Researcher: A lone aspartate sits among the hydrophobic and basic residues of this site, on an archaeal SCP2 domain-containing protein. The binder is an antibody Fv, numbered sequentially along each chain.

The target is: MGSRDVLASIVEKVNSSGIGEKELSGFNKTFQFKVSDASPFYVKIENGKVSLNDGEAQSPSATISATDALLTDLFNGKVDAVAAFMQGKLRVSGDIFSAQKLTSIVGKYRK

The starting design is: VH: QVQLVQSGAEVKKPGSSVKVSCKASGGTFIIVYVHWVRQAPGQGLEWIGRIGLNFGGTNYNQKFKGRATITADKSTSTAYMELSSLRSEDTAVYYCARFEFDFKTVSLYWGQGTLVTVSS VL: QIQLTQSPSSLSASVGDRVTITCSASSSVYSVYWYQQKPGKAPKAWIYYTNILASGVPSRFSGSGSGTDYTLTISSLQPEDFATYYCQQSYYTPYTFGGGTKVEIK

The two are predicted to dock like this:
Amino acid sequence: MGSRDVLASIVEKVNSSGIGEKELSGFNKTFQFKVSDASPFYVKIENGKVSLNDGEAQSPSATISATDALLTDLFNGKVDAVAAFMQGKLRVSGDIFSAQKLTSIVGKYRK
Amino acid sequence: QVQLVQSGAEVKKPGSSVKVSCKASGGTFIIVYVHWVRQAPGQGLEWIGRIGLNFGGTNYNQKFKGRATITADKSTSTAYMELSSLRSEDTAVYYCARFEFDFKTVSLYWGQGTLVTVSS
Amino acid sequence: QIQLTQSPSSLSASVGDRVTITCSASSSVYSVYWYQQKPGKAPKAWIYYTNILASGVPSRFSGSGSGTDYTLTISSLQPEDFATYYCQQSYYTPYTFGGGTKVEIK
């Protein structure tokens, strides 16, 4: 199961929770994932809803670059994001602070 | 430099709970994790868990999940660790350790430690 | 979870000696931290991310390694260096510590 599939499960939990709408209503951001060994995908958060989309976004708020295996481990909470960033395994460009909020959302709903 | 001050030593009976505090003075808005680590007398270090103050939520060593609760109050710059159902084996010095990261550099500060003694 | 095995568990050395402490992980990690702890005191951050000295750490200390095998080296041991040294991995959760290496006066 790859990183996209793990994230899709988390996105479904966010959308079905009902709480996501309130927590995310003012948070309109797009996060591009550039996966060095798999197809790219992006997450769009808009009007309290989260969508997972194949390919490349027009104007992403932040771009996250990593291997598929690393993203899978990050989404499952097995790897520390700051450690991966410091080791150059995880690269983030654009709005780094919004990308950190994504980390919190993933952590909250990964169960 | 960030300074961490922990609450004072505690003597507890088996089956009770303890809550240790860790107040930071100094520091600015950056990525902050507060870890809790314990050290039994004459023993090594054992990670209990951590909390991200703005991001990252909580993460626990499975050994303590169900007994340890880590919380934080950002308005007072204070983190807390509560350990329930205490046993004599929980006798240790409990440390907070504050990890700060500004996307370039890392700083890690340790509190002075809080001795928790569990005895009847 | 990742187990870290430090070797040796203790050693005796004289001032001026070269000291090498090893930290071996049960599976590959990308970096370790090192801490110095003196009796009755809290640990101090000593080396970040395998080889980055914390502020105020003397240049006689160095760290190296990759994968499963990491080392802390003291090029010329000084009286203030007698302490217990711990490695820690913080890449994979749960975070884990080595058992420590006590450096004592010979």
């Amino acid at each position: 199961m790859g990183s996209r599939d793990v994230l899709a499960s988390i996105v479904e939990k966010v959308n079905s929770s009902g709480i996501g709408e309130k927590e995310l209503s003012g948070f309109n951001k797009t996060f591009q994932f550039k996966v060095s060994d798999a197809s790219p995908f992006y997450v769009k958060i808009e009007n309290g809803k989260v969508s997972l989309n194949d390919g490349e976004a027009q104007s992403p708020s932040a771009t996250i670059s990593a291997t598929d295996a690393l993203l899978t481990d990050l989404f499952n909470g097995k790897v520390d994001a700051v450690a991966a960033f410091m080791q150059g395994k995880l690269r983030v460009s654009g709005d780094i602070f919004s990308a950190q909020k994504l980390t919190s959302i993933v952590g909250k709903y990964r169960k | 430099q960030v300074q961490l001050v922990q609450s004072g030593a505690e003597v507890k009976k088996p089956g009770s709970s303890v809550k240790v505090s860790c107040k930071a003075s100094g520091g600015t808005f950056i990525i902050v994790y507060v870890h809790w680590v314990r050290q039994a007398p004459g023993q090594g270090l054992e990670w209990i868990g951590r909390i991200g103050l703005n991001f990252g939520g909580t993460n626990y060593n499975q050994k303590f999940k169900g007994r340890a609760t880590i919380t934080a109050d950002k308005s007072t710059s204070t983190a807390y660790m509560e350990l329930s159902s205490l046993r004599s084996e929980d006798t240790a010095v409990y440390y907070c350790a504050r990890f700060e990261f500004d996307f370039k550099t890392v700083s890690l500060y340790w509190g002075q430690g809080t001795l928790v003694t569990v005895s009847s | 979870q990742i187990q870290l095995t430090q070797s040796p568990s203790s050693l005796s050395a004289s001032v001026g000696d070269r000291v090498t402490i090893t930290c071996s992980a049960s599976s590959s990690v990308y970096s370790v931290y090192w801490y110095q702890q003196k009796p009755g005191k809290a640990p101090k951050a000593w080396i970040y991310y395998t080889n980055i000295l914390a502020s105020g750490v003397p240049s006689r200390f160095s760290g190296s390694g990759s994968g499963t095998d990491y080392t802390l080296t003291i090029s010329s041991l000084q009286p203030e260096d007698f302490a217990t040294y711990y490695c820690q991995q913080s890449y994979y959760t749960p975070y884990t510590f080595g058992g420590g290496t006590k450096v004592e006066i010979k």

How do they meet?

Modeller: The structures and every change in binding I describe are computed, not measured. That aspartate, target D80, hydrogen-bonds to light CDR3, while the heavy loops cover helical residues including target V82, F85, F97 and Q100. Each round is compared with the incumbent, the best design so far.

Researcher: What does heavy K104G do?

Modeller: Predicted binding is sharply reduced. This CDR3 lysine only grazes target M86, yet with glycine the antibody has no reliable placement. So slight a contact doesn't explain the loss, though glycine may loosen the loop.

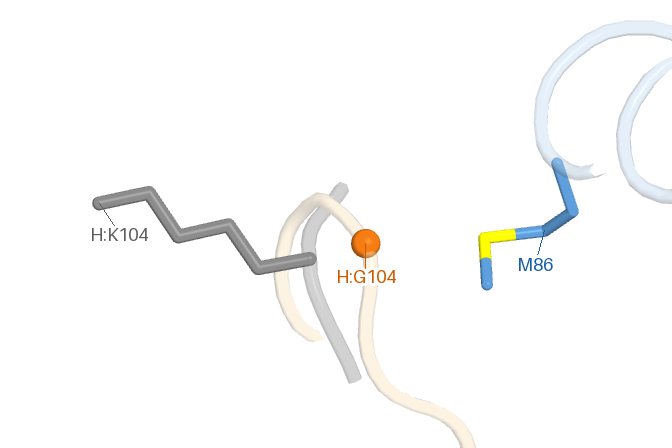
Heavy K104G is shown near target M86, with the old side chain gray, the new one orange and target residues blue. Throughout, dashed lines are the polar contacts of just the one model drawn; the text goes by what most predictions agree on, which may be fewer bonds.

Researcher: And heavy L108E, in the same loop?

Modeller: Predicted binding is essentially unchanged. Neither leucine nor glutamate keeps contact with the target. A salt bridge appears between heavy R50 and target D80 without evident benefit, and the starting design remains the incumbent.

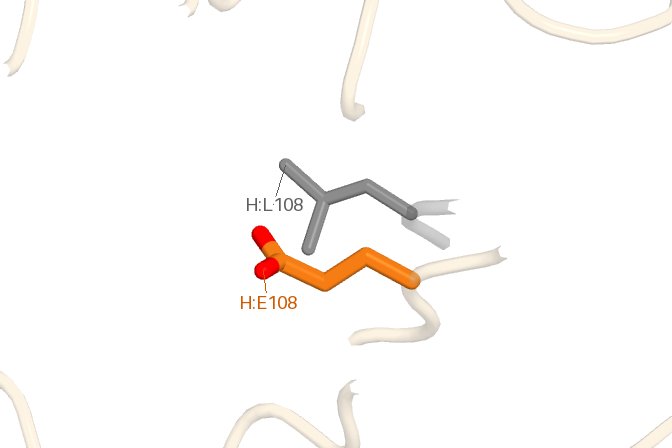
Heavy L108E is shown, with no target residue near enough to draw.

Researcher: What about light Y91D, Y92D and T93G together?

Modeller: That is expected to be a much weaker binder. In light CDR3, Y91 lies against target V79, A83 and A84, Y92 also meets V79, and T93 hydrogen-bonds to the target backbone at G77 and K78. The variant has no dependable bound arrangement. Trading rings for acids near target D80 plausibly costs packing and adds repulsion, but no single mutation can be blamed.

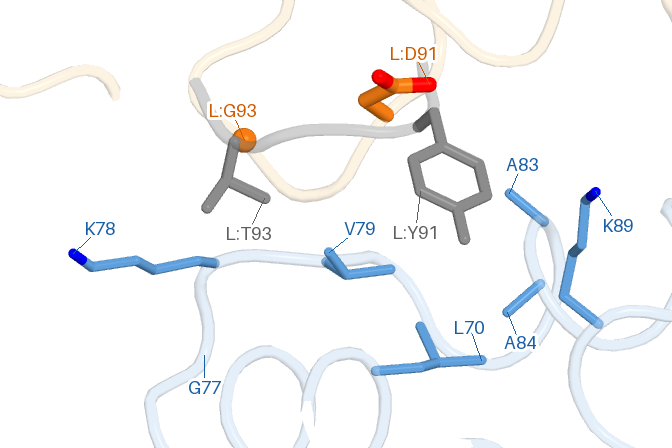
Light Y91D and T93G are shown with target residues including G77, K78, V79, A83 and A84.

Researcher: How does heavy I31Y fare?

Modeller: It greatly reduces predicted binding. The CDR1 isoleucine rests against target V82 and Q100, and with tyrosine the complex becomes uncertain. The larger ring may be hard to accommodate in these surroundings.

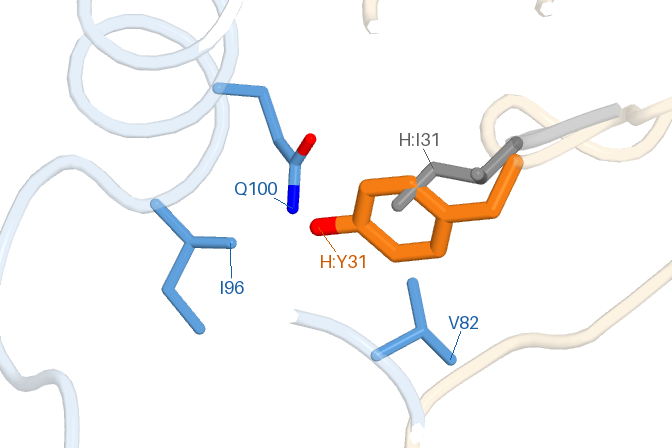
Heavy I31Y is shown with target V82, I96 and Q100.

Researcher: Suppose heavy G52S and K104G are combined with light T93S?

Modeller: Predicted binding is again much reduced. Heavy G52, in CDR2, has no lasting target contact, heavy K104 skims target M86, and light T93 bonds to target G77 and K78. The new contacts can't be read with confidence. Since K104G is damaging alone, we learn only that the serines together don't rescue it.

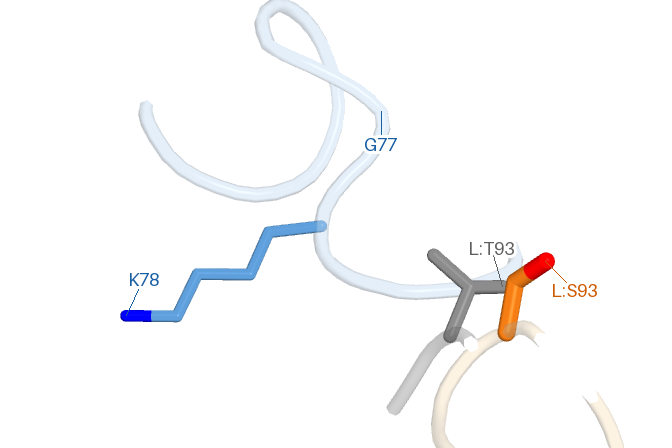
Light T93S is shown beside target G77 and K78.

Researcher: And heavy I31Y, G52D and K104G together?

Modeller: Predicted binding is improved, and this becomes the incumbent. Heavy D52 hydrogen-bonds to target Q100, where glycine offered nothing. Heavy Y31 meets target F97 and Q100 rather than V82 and Q100, while heavy G104 still brushes target M86. Heavy Y33 also gains a bond to Q100, and the backbone bond to target S104 passes from heavy G56 to F55, although heavy CDR3 loses some packing on target V82 and F85. Because the other two mutations each hurt alone, the aspartate's pairing with the glutamine amide is a plausible source of the gain, but this round doesn't isolate it.

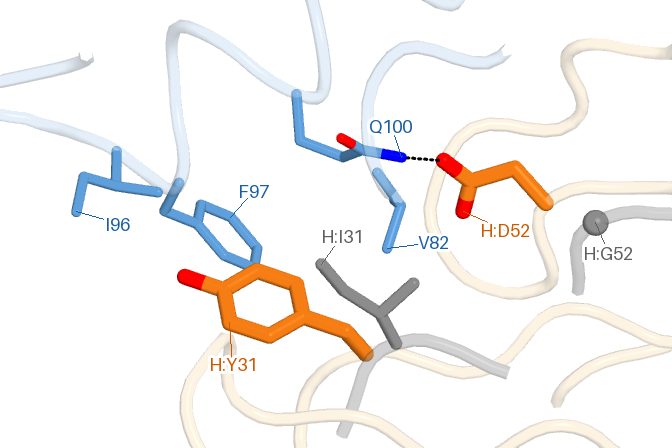
Heavy I31Y and G52D are shown with target V82, I96, F97 and Q100.

Researcher: From there, what comes of heavy F55D with light Y30S and Y92D?

Modeller: A far weaker binder is expected. Heavy F55 lies across target F97, Q100, K101 and S104, light Y30 against target Q87 and K89, and light Y92 against target V79. With small polar groups replacing all these rings, no convincing complex emerges. Lost packing is a likely cause, though the contributions can't be separated here.

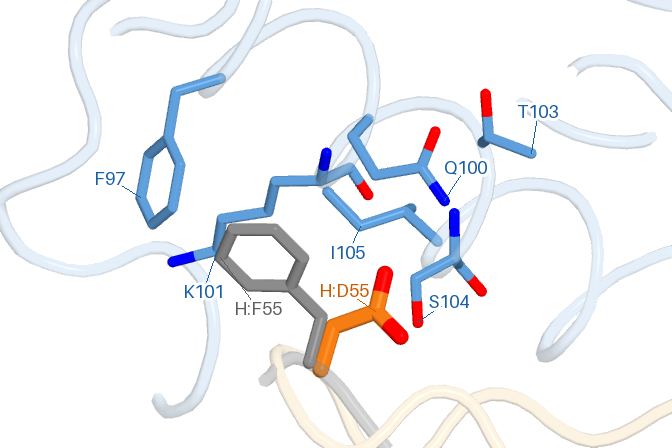
Heavy F55D is shown with target residues including F97, Q100, K101 and S104.

Researcher: What about heavy N59S and F101Y with light S31L?

Modeller: Predicted binding is steeply reduced. In the incumbent, heavy N59 in CDR2 just reaches target G77 and R110, heavy F101 in CDR3 covers target V82, and light S31 in CDR1 hydrogen-bonds to target Q87. The variant's position is unresolved. Adding a hydroxyl at a hydrophobic contact or removing the serine's bond could matter, but neither is tested alone.

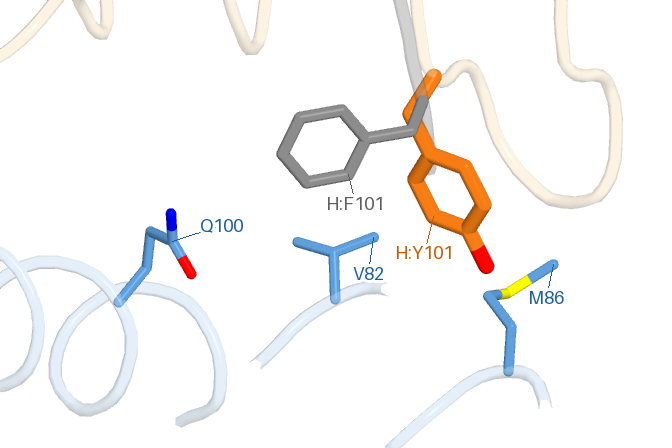
Heavy F101Y is shown with target V82, M86 and Q100.

Researcher: What happens with heavy Y33F?

Modeller: Predicted binding is reduced. The CDR1 ring still sits against target V82, but without its hydroxyl it loses the hydrogen bond to target Q100. Heavy F99 regains contact with V82, which apparently doesn't compensate.

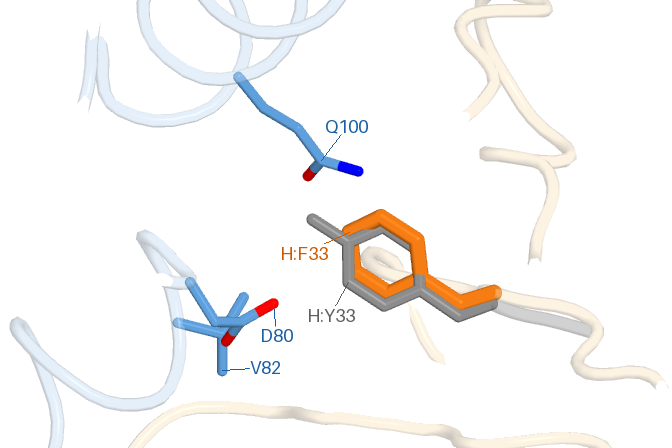
Heavy Y33F is shown with target D80, V82 and Q100.

Researcher: And heavy F55D by itself?

Modeller: This is expected to bind far more weakly. The CDR2 ring that spans target F97, Q100, K101 and S104 is gone, and no trustworthy placement remains. Although target K101 offers an opposite charge, this surface seems to need broad nonpolar contact more than an acid.

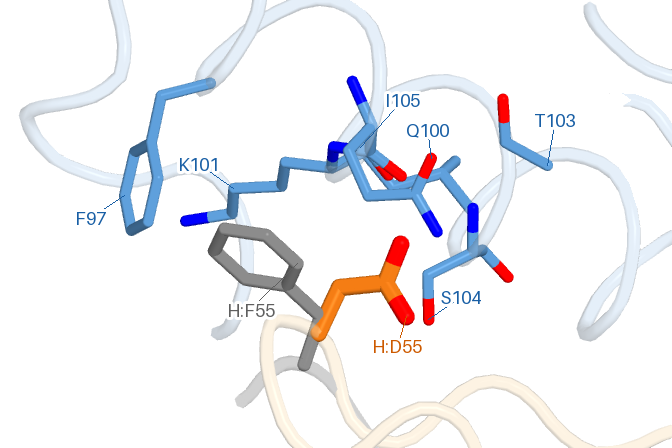
Heavy F55D is shown against target F97, Q100, K101, T103, S104 and I105.

Researcher: How about heavy Y33V?

Modeller: Predicted binding is greatly reduced. Valine has neither the ring that meets target V82 nor the hydroxyl that bonds to target Q100, and its own contacts are uncertain. The milder loss with phenylalanine suggests that both parts of the tyrosine contribute.

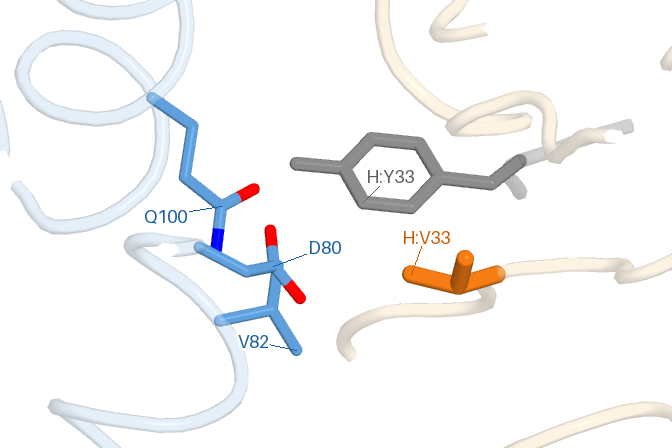
Heavy Y33V is shown with target D80, V82 and Q100.

Researcher: What does light Y92E do?

Modeller: It gives a much weaker predicted binder. The tyrosine rests on target V79, and the glutamate variant finds no settled position. A carboxylate is probably a poor cover for that valine, even with target K78 nearby, which also fits the rounds containing light Y92D.

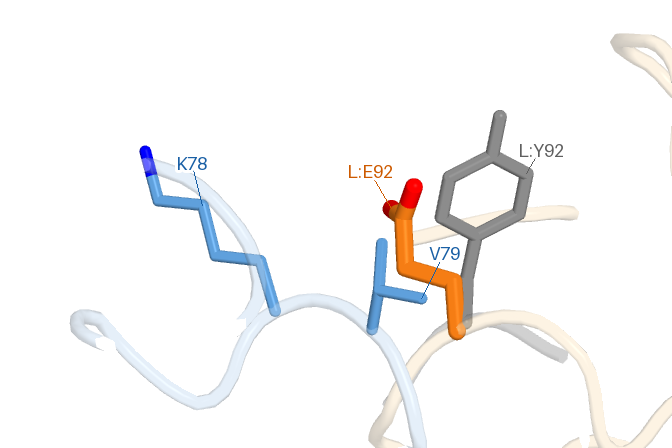
Light Y92E is shown beside target K78 and V79.

Researcher: And heavy Y31I, restoring the original residue?

Modeller: Predicted binding is improved, giving a new incumbent that retains heavy D52 and G104. Isoleucine exchanges the tyrosine's contact with target F97 for V82 and keeps Q100. Heavy F99 returns to target V82, and heavy F101 to target F85 and M86, though light S31 loses its bond to target Q87. The smaller side chain seems to let heavy CDR3 seat more fully. This design also differs from the lone K104G variant only by G52D, so the aspartate earns the credit for that rescue.

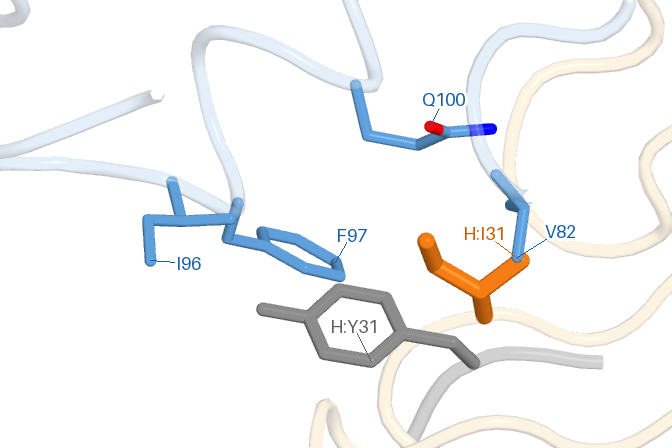
Heavy Y31I is shown with target V82, I96, F97 and Q100.

Researcher: How does light T93L fare?

Modeller: It is expected to be a stronger binder and is carried forward. Leucine gives up threonine's hydrogen bond to the backbone of target G77 but keeps the main-chain bond with target K78. Heavy N59 also loses a bond to G77, while heavy N54 gains contact with target F97. The bonds to G77 look dispensable, but the local contacts don't explain the gain.

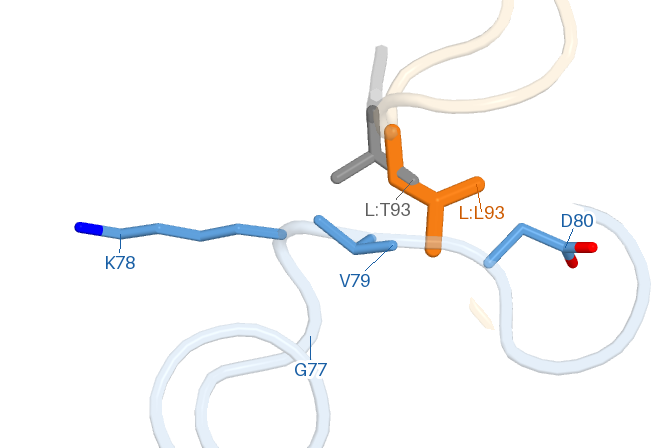
Light T93L is shown with target G77, K78, V79 and D80.

Researcher: What about light S90F?

Modeller: Predicted binding is strongly reduced. The CDR3 serine lightly touches target D80 and A83, whereas phenylalanine presses against target M86. Some contacts appear elsewhere, but heavy I31 leaves target V82, and the bonds from heavy Y33 to target Q100 and heavy D52 to target S104 disappear. The added bulk probably shifts the interface at the heavy chain's expense.

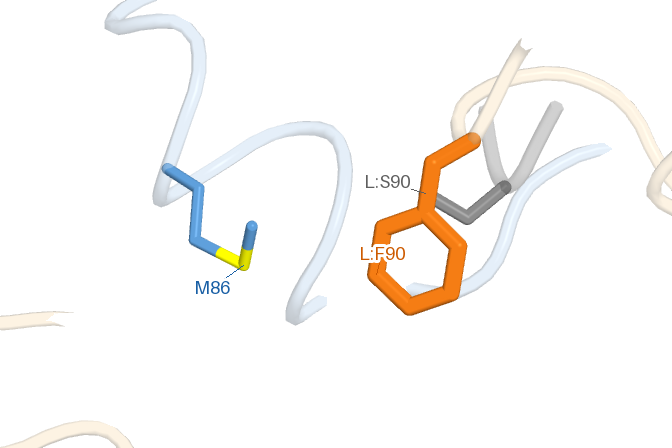
Light S90F is shown beside target M86.

Researcher: And heavy F55N?

Modeller: A much weaker binder is predicted. Asparagine hydrogen-bonds to target S104 and the backbone of Q100, but gives up the ring's packing against target F97, Q100 and K101. Heavy D52 loses its bond to S104, and heavy N54 its contact with F97. As neutral asparagine and charged aspartate both fare badly, the missing ring is the likely common cause.

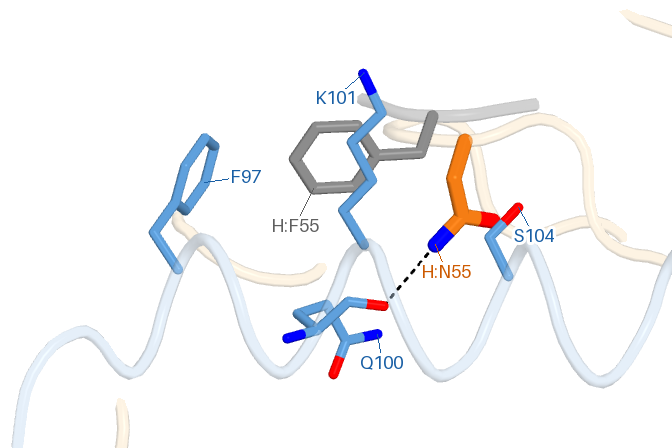
Heavy F55N is shown with target F97, Q100, K101 and S104.

Researcher: Which design comes out best overall?

Modeller: The one carrying heavy G52D, heavy K104G and light T93L, with a confidently modelled interface and predicted binding greatly improved over the start.

Its sequence is: VH: QVQLVQSGAEVKKPGSSVKVSCKASGGTFIIVYVHWVRQAPGQGLEWIGRIDLNFGGTNYNQKFKGRATITADKSTSTAYMELSSLRSEDTAVYYCARFEFDFGTVSLYWGQGTLVTVSS VL: QIQLTQSPSSLSASVGDRVTITCSASSSVYSVYWYQQKPGKAPKAWIYYTNILASGVPSRFSGSGSGTDYTLTISSLQPEDFATYYCQQSYYLPYTFGGGTKVEIK

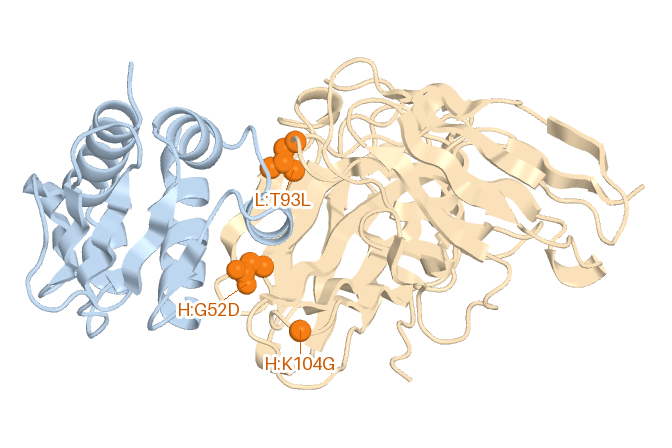
The whole final complex is shown with the target pale blue, the binder pale orange and side chains that differ from the start as orange spheres.

Researcher: So what does this target want from a binder?

Modeller: The predictions favor hydrophobic cover around well-placed hydrogen bonds. On the heavy chain, that means isoleucine at 31 against target V82, phenylalanine at 55 across target F97 to K101, tyrosine at 33 bonding to target Q100, and aspartate at 52 bonding to target Q100 and S104. Heavy F99, F101 and F103 cover the patch formed by target V82, F85, M86 and I96, though none is tested alone.

On the light chain, they favor tyrosine at 92 over target V79, a small residue at 90, and leucine over threonine at 93, with its backbone bond to target K78 intact. Light Y91 covers target V79, A83 and A84, and its backbone joins light Y95 and heavy R50 in holding target D80.

They argue against swapping interface rings for acids or small side chains, and against extra bulk at light 90 or heavy 31. Glycine at heavy 104 is tolerated only alongside heavy D52 among these variants, and nothing shows that it helps in itself.